Engineer: The target is arrestin domain-containing protein 3-like, from spiny-rayed fishes (Acanthomorphata). The site spans a patch of strands, neighboring loops and the C-terminal tail.

Target sequence: MPSVRKFALHYDVLNGQGTFSEGDTITGNVRLSLERPTRVMCVAVKVKGDADVQWTERAGNEDKCYSEHKRFFGFKKHLIPEKSKDTLLSEGTHRYNFRFQIPPGNLPSSFQGKHGKIVYLLEAKLSRSWKMDRKVIKELKFVSKSIPNIRPLMLSSKQFPPLEKWRLRPKANTY

Starting minibinder: MSEKEIELQEQIANLLKFAANNGVILVPEDGEDDDFLKGGASERDVKMLKAMFSDIIEQLEKEEKQ

Folding the sequences together gives this model.
């Protein structure tokens, strides 16, 4: 019979839509239910926001694949620290509260497209000696507080111009 | 403007925010004799963002034809 009966991750919602924004505080708990006394290396919780994008380019008769990854933020907390030998936990349910502060800077909203995604994740991890790690992952719905004004891009026709009539270019440094 | 078009425009606005965070802006095709960037986004980042925009722009164009 395995010693770990349940390893669960919960987070508190801030509104009826279940969304988060820049500067919000994420609170929640991790629950670990044990059938018998168990040695645990660590329990950790992490929150992160990432963009992952993939695309192809035709080069002669070949298609070349590219990918890119951008990290907006990542924070990790140890709910049971690793700095000593394994911690012996008694049988029963153990509950660990956590709190994360989302950065107040400009962050994009959650997004899923054909070529890329913007994803915010909350992850709990249980590590034990000589055992595979257990992980629980929850996706967070993120809605940015600020929305760029697109009116200058909507010319007299009330339509976005085709991409070939506009180009993306690097922004000059402000230094 | 249809509800679908509004959603696609919101996605465009979000991606413009993501682009700006990576030092990339959308400009008209006729104003680009200054194509050099000093310390800004790479060509790779520009290509990445072009890929993300392309699908949404195609969908918006399809909606506007209807």
């Amino acid at each position: 019979m395995p010693s770990v009966r349940k390893f669960a991750l919960h987070y508190d919602v801030l509104n009826g839509q279940g969304t988060f924004s820049e500067g919000d505080t994420i609170t929640g708990n991790v629950r670990l239910s044990l059938e018998r006394p168990t040695r645990v290396m660590c329990v950790a919780v992490k929150v992160k926001g990432d963009a992952d994008v993939q695309w192809t380019e035709r080069a002669g008769n070949e298609d070349k694949c590219y990918s890119e990854h951008k990290r907006f933020f990542g924070f990790k907390k140890h709910l049971i620290p690793e700095k000593s030998k394994d911690t012996l936990l008694s049988e029963g349910t153990h509950r660990y509260n956590f709190r994360f502060q989302i950065p107040p800077g400009n962050l994009p909203s959650s997004f899923q497209g054909k070529h890329g995604k913007i994803v915010y994740l909350l992850e709990a991890k249980l590590s034990r000696s000589w055992k595979m790690d257990r992980k629980v992952i929850k996706e967070l719905k993120f809605v940015s507080k600020s929305i760029p004004n697109i009116r200058p891009l909507m010319l007299s026709s009330k339509q976005f111009p085709p991409l070939e009539k506009w180009r993306l270019r690097p922004k000059a440094n402000t230094y | 403007m249809s509800e679908k078009e509004i959603e696609l425009q919101e996605q465009i606005a979000n991606l413009l925010k993501f682009a700006a965070n990576n030092g990339v802006i959308l400009v008209p095709e006729d104003g680009e004799d200054d194509d050099f960037l000093k310390g800004g986004a790479s060509e790779r980042d520009v290509k990445m963002l072009k890929a993300m925009f392309s699908d949404i722009i195609e969908q918006l164009e399809k909606e506007e034809k209807q």

How do they fit together?

Analyst: All structures and binding effects here are computed, and would take experiments to confirm. The binder has two helices joined by a long loop. Its F18, M48 and M52 rest on a largely hydrophobic patch, with salt bridges nearby, while its loop runs along the target's tail. Each variant is compared with the parent sequence, the best design so far.

Engineer: How is predicted binding affected by L to W at position 26 and V to M at position 27?

Analyst: Negatively. In the binder's loop, W26 keeps leucine's contacts with target W166 and L168 and adds F160 and L163. But the pose shifts, and M27 loses valine's backbone hydrogen bond to target R167. Either replacement could be responsible.

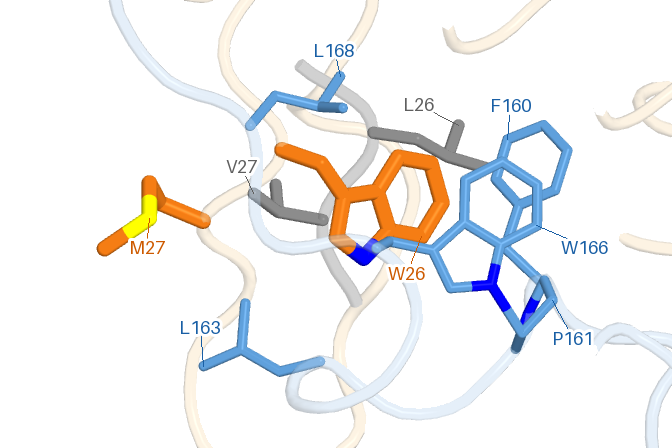
L to W at position 26 and V to M at position 27, with the old binder overlaid on the new pose, old side chains gray, new ones orange, and target F160, L163, W166 and L168 blue. Dashes in these pictures mark polar contacts in a single prediction; a bond that most other predictions lack is treated as absent in the text.

Engineer: Were the binder to carry N to S at position 14, L to I at position 26 and E to I at position 29, how would it fare?

Analyst: Likely worse than the parent sequence. In the first helix, the shorter S14 still bonds to target S109 but no longer reaches P108. Binder I26 only grazes the tail, and I29 trades a backbone bond to target K165 for packing against Q159, F160 and P161. These effects can't be separated.

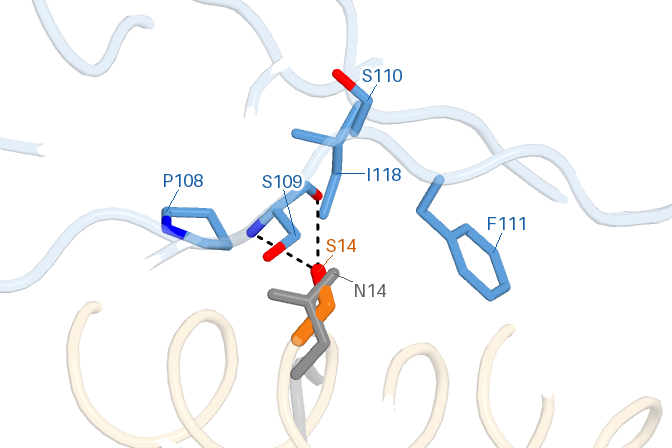
N to S at position 14, beside target P108, S109 and F111.

Engineer: Is binding preserved, improved or reduced following V to I at position 24 and E to S at position 29?

Analyst: Preserved, by prediction, and the parent sequence stays. Binder I24 touches target L168 as valine does, and S29 keeps the bond to target K165, which runs between backbones and needs no glutamate.

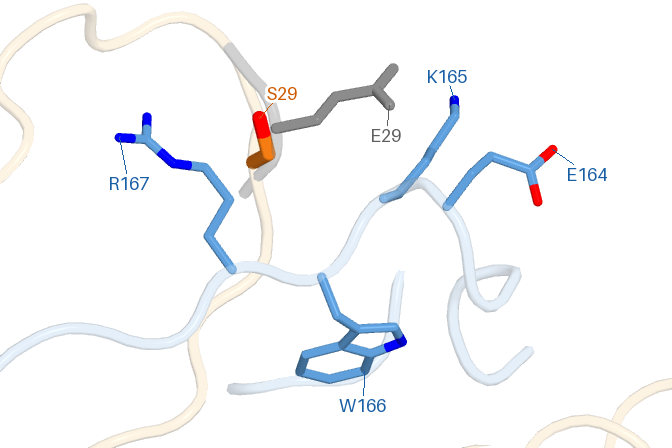
E to S at position 29, beside target K165 and R167.

Engineer: Do L to F at position 26 and V to I at position 27 give better affinity?

Analyst: No, poorer predicted affinity. Binder F26 keeps target W166 but loses L168. Binder I27 retains the backbone bond to target R167 but stops packing against it. The larger side chains may fit this stretch of tail less well.

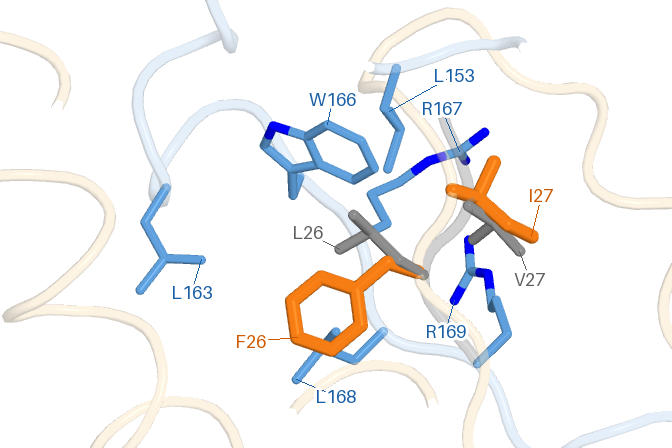
L to F at position 26 and V to I at position 27, with target W166 through R169.

Engineer: How is binding affected by E to D at position 32 and D to R at position 45?

Analyst: Negatively, in the prediction. The shorter D32 loses the loop's salt bridge to target R167. In the second helix, R45 removes a like-charge pairing with target E68 but also the bridge to K70, and binder M48 loses contact with that lysine. The lost bridges plausibly outweigh the relief.

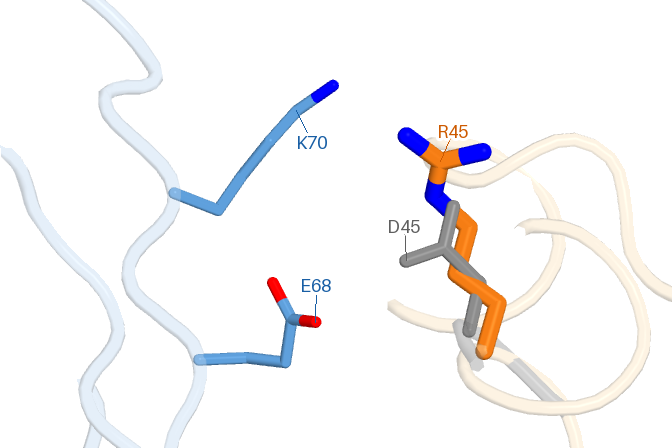
D to R at position 45, with target E68 and K70.

Engineer: How would the binder fare with K to F at position 17, M to D at position 48 and E to Q at position 64?

Analyst: Likely far worse, and no reliable complex emerges. In the parent sequence, K17 hydrogen-bonds to target L107, S144 and S146, E64 touches target Q159, and M48 lies against target V53 and W55. Putting a charge on that hydrophobic surface is a reasonable suspect, though unproven.

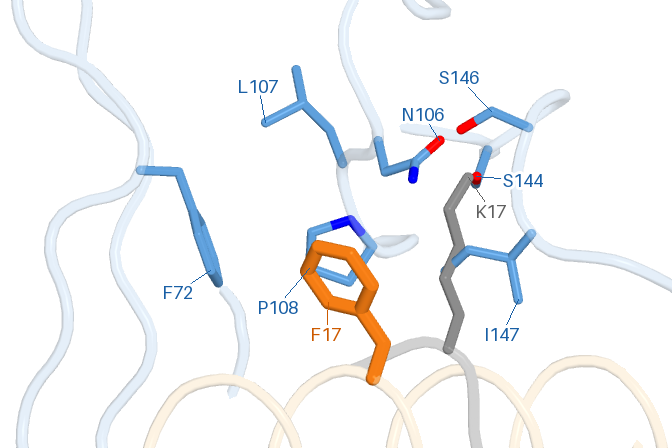
K to F at position 17, with target N106, L107, S144 and S146.

Engineer: Is binding preserved, improved or reduced after K to L at position 47 and E to I at position 64?

Analyst: Reduced, as modelled. Binder L47 still lies against target W55 and E57 but cannot form lysine's salt bridge to E57. Farther along that helix, I64 leaves target Q159 and only brushes F160. The missing charge pair may contribute.

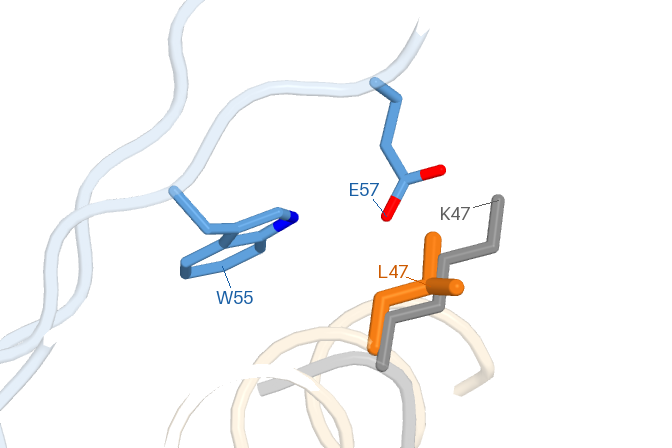
K to L at position 47, with target W55 and E57.

Engineer: Do I to M at position 12 and E to W at position 32 raise affinity?

Analyst: No, predicted affinity is far poorer. Binder M12 keeps the first helix's contact with target F160. W32 forfeits the bridge to target R167, and binder I25 stops packing against target R169, although binder G39 gains a backbone bond to target K171. A disturbed loop may explain part of the drop.

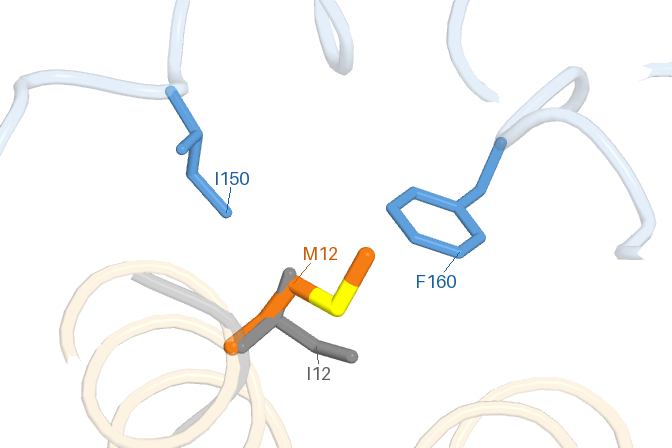
I to M at position 12, with target I150 and F160.

Engineer: How do Q to I at position 9, F to N at position 18 and E to M at position 29 affect predicted binding?

Analyst: Very negatively, leaving the binder's placement uncertain. Beforehand, Q9 touches target F160, E29 bonds to target K165, and F18 nestles among target A51, F72, P108 and I118. A small polar asparagine probably suits that pocket poorly, though the other replacements may share the blame.

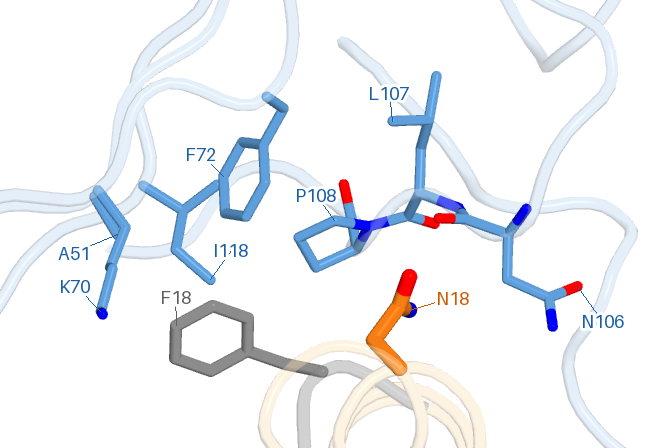
F to N at position 18, with target A51, F72, P108 and I118.

Engineer: Were it to carry A to P at position 41, M to L at position 48 and E to K at position 64, how would it fare?

Analyst: Likely far worse, with no trustworthy pose to inspect. Branched leucine may not fit where flexible M48 lies across target V53, W55, E68 and K70. However, proline also constrains the loop near target P170, and K64 reverses a charge formerly beside target Q159.

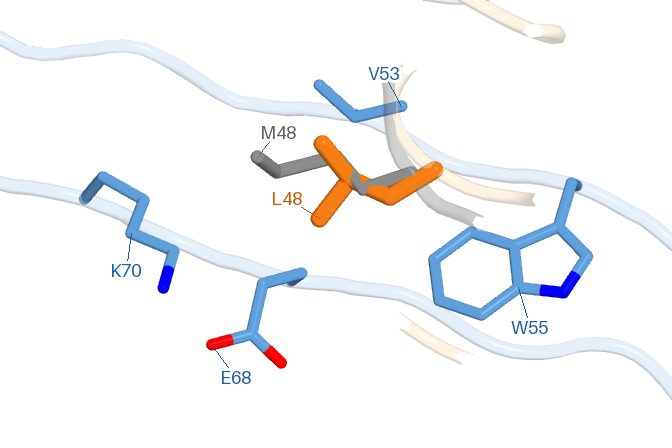
M to L at position 48, with target V53, W55, E68 and K70.

Engineer: Is binding preserved, improved or reduced following E to L at position 32 and D to I at position 34?

Analyst: Reduced, by prediction. Neither hydrophobic replacement holds a contact, so the bridge to target R167 and a glancing touch on R169 disappear. All three variants replacing E32 lose that bridge and fare worse, suggesting glutamate helps in this pose, though it never changes alone.

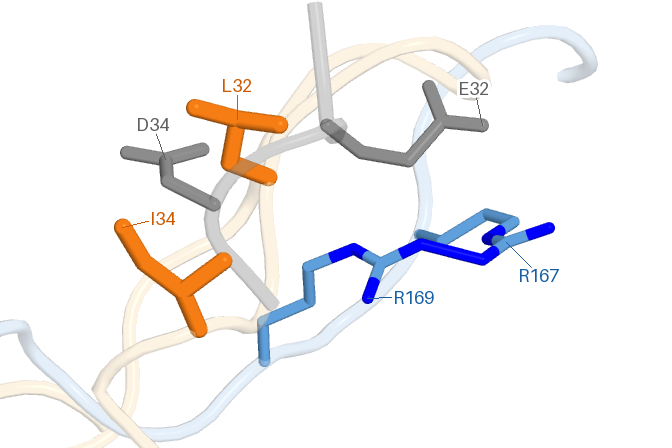
E to L at position 32 and D to I at position 34, with target R167 and R169.

Engineer: Do V to I at position 24 and G to N at position 39 give better affinity?

Analyst: No, about equal predicted affinity, so neither is kept. Binder I24 again preserves contact with target L168, and N39, like glycine, only skims target N173.

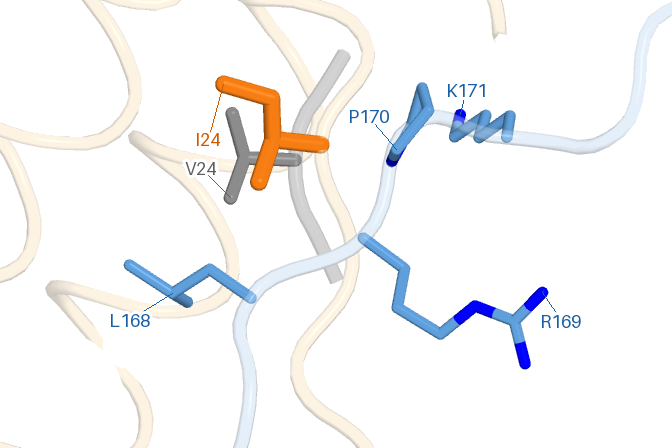
V to I at position 24, with target L168 through K171.

Engineer: How is binding affected by E to D at position 29 and L to P at position 49?

Analyst: Very negatively, as computed. Binder D29 keeps the backbone bond to target K165, and P49 even sits more firmly against target L168. But proline lacks the amide hydrogen a helix needs and may distort the second helix, where R44 loses its bond to target S67.

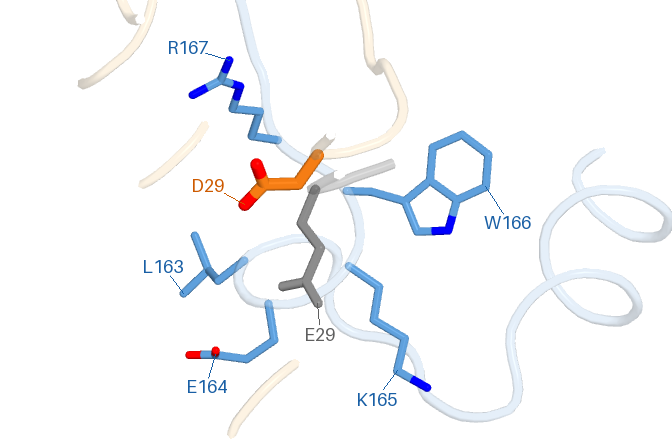
E to D at position 29, with target K165, W166 and R167.

Engineer: How would the binder fare with L to I at position 26 and K to E at position 38?

Analyst: Likely better, and this becomes the parent sequence. Binder I26 keeps target W166 and L168, while E38 loses a backbone bond to target N173. Elsewhere, binder L16, N21 and L49 gain packing against target P148, F72 and L168, respectively. Glutamate might suit the basic tail, but it has no stable partner, and I26 also appears in a losing variant, so the cause is unclear.

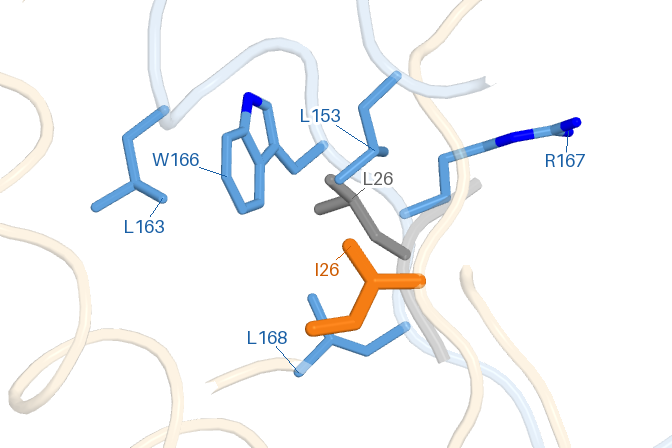
L to I at position 26, with target W166 and L168.

Engineer: Is binding preserved, improved or reduced after V to N at position 27 and G to T at position 40?

Analyst: Improved, by prediction, and both carry forward. Binder N27 lets go of target R167, and T40 grazes target L168 instead of P170. The pose shifts: binder G23 and I25 lose backbone bonds to the tail, while M1 gains contact with target M154, and Q9 and P28 with target L155. The benefit probably comes from this rearrangement, since neither new side chain grips the target.

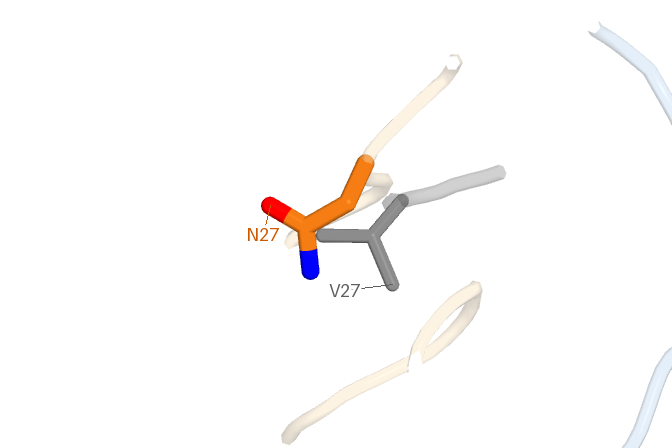
V to N at position 27, with the old binder overlaid on the new pose and no target residue near enough to draw.

Engineer: Do K to T at position 17, E to I at position 29 and V to M at position 46 give better affinity?

Analyst: Yes, better predicted affinity, and all three are kept. Binder T17 trades target S144 and S146 for N106 and P108. Where E29 only brushes target Q159, I29 bonds to it through the backbone and packs against it and P161. The longer M46 firms up a faint contact with target L168, though binder L37 and G39 lose backbone bonds to target R169. I29 also occurs in a losing variant, so its value may depend on the surrounding loop.

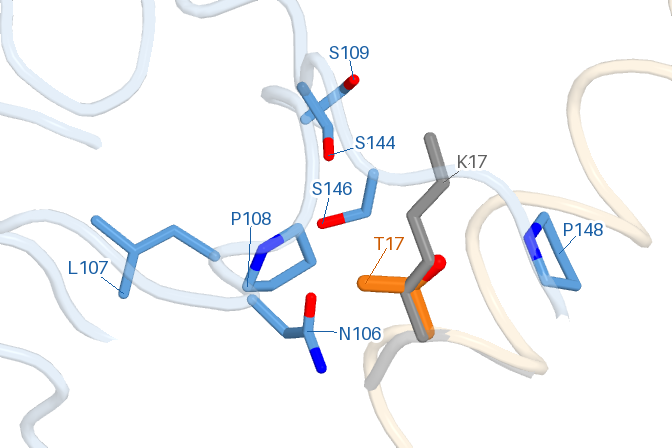
K to T at position 17, with target N106, P108, S144 and S146.

Engineer: Which design is best overall?

Analyst: That one, carrying T17, I26, N27, I29, E38, T40 and M46. It is predicted to bind far better than the start, with a confidently modelled interface.

Final sequence: MSEKEIELQEQIANLLTFAANNGVIINPIDGEDDDFLEGTASERDMKMLKAMFSDIIEQLEKEEKQ

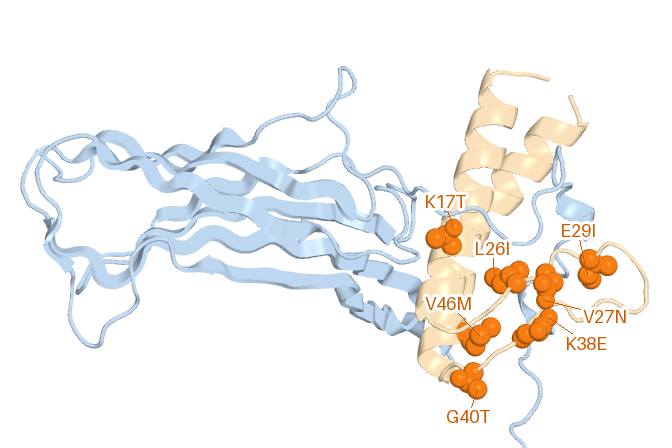
The final complex, with the target pale blue, the binder pale orange and side chains differing from the start as orange spheres.

Engineer: What does this target want from a binder?

Analyst: The predictions favor hydrophobic anchors on the helices: aromatic F18 against target F72 and P108, flexible M48 and M52 around target V53, and L15 and I56 on target F111. Beside them, binder R44, D45 and K47 pair with the opposite charges of target E68, K70 and E57.

Along the tail, they favor nonpolar packing, with binder I26, I29, F36, M46 and F53 covering target F160, P161, W166 and L168, while the loop's backbone bonds can rearrange. Because replacements come in groups, the cautions are inferences: avoid proline within the second helix, polar residues at the anchors, leucine at position 48, aromatics at position 26, and removing salt bridges without compensating contacts.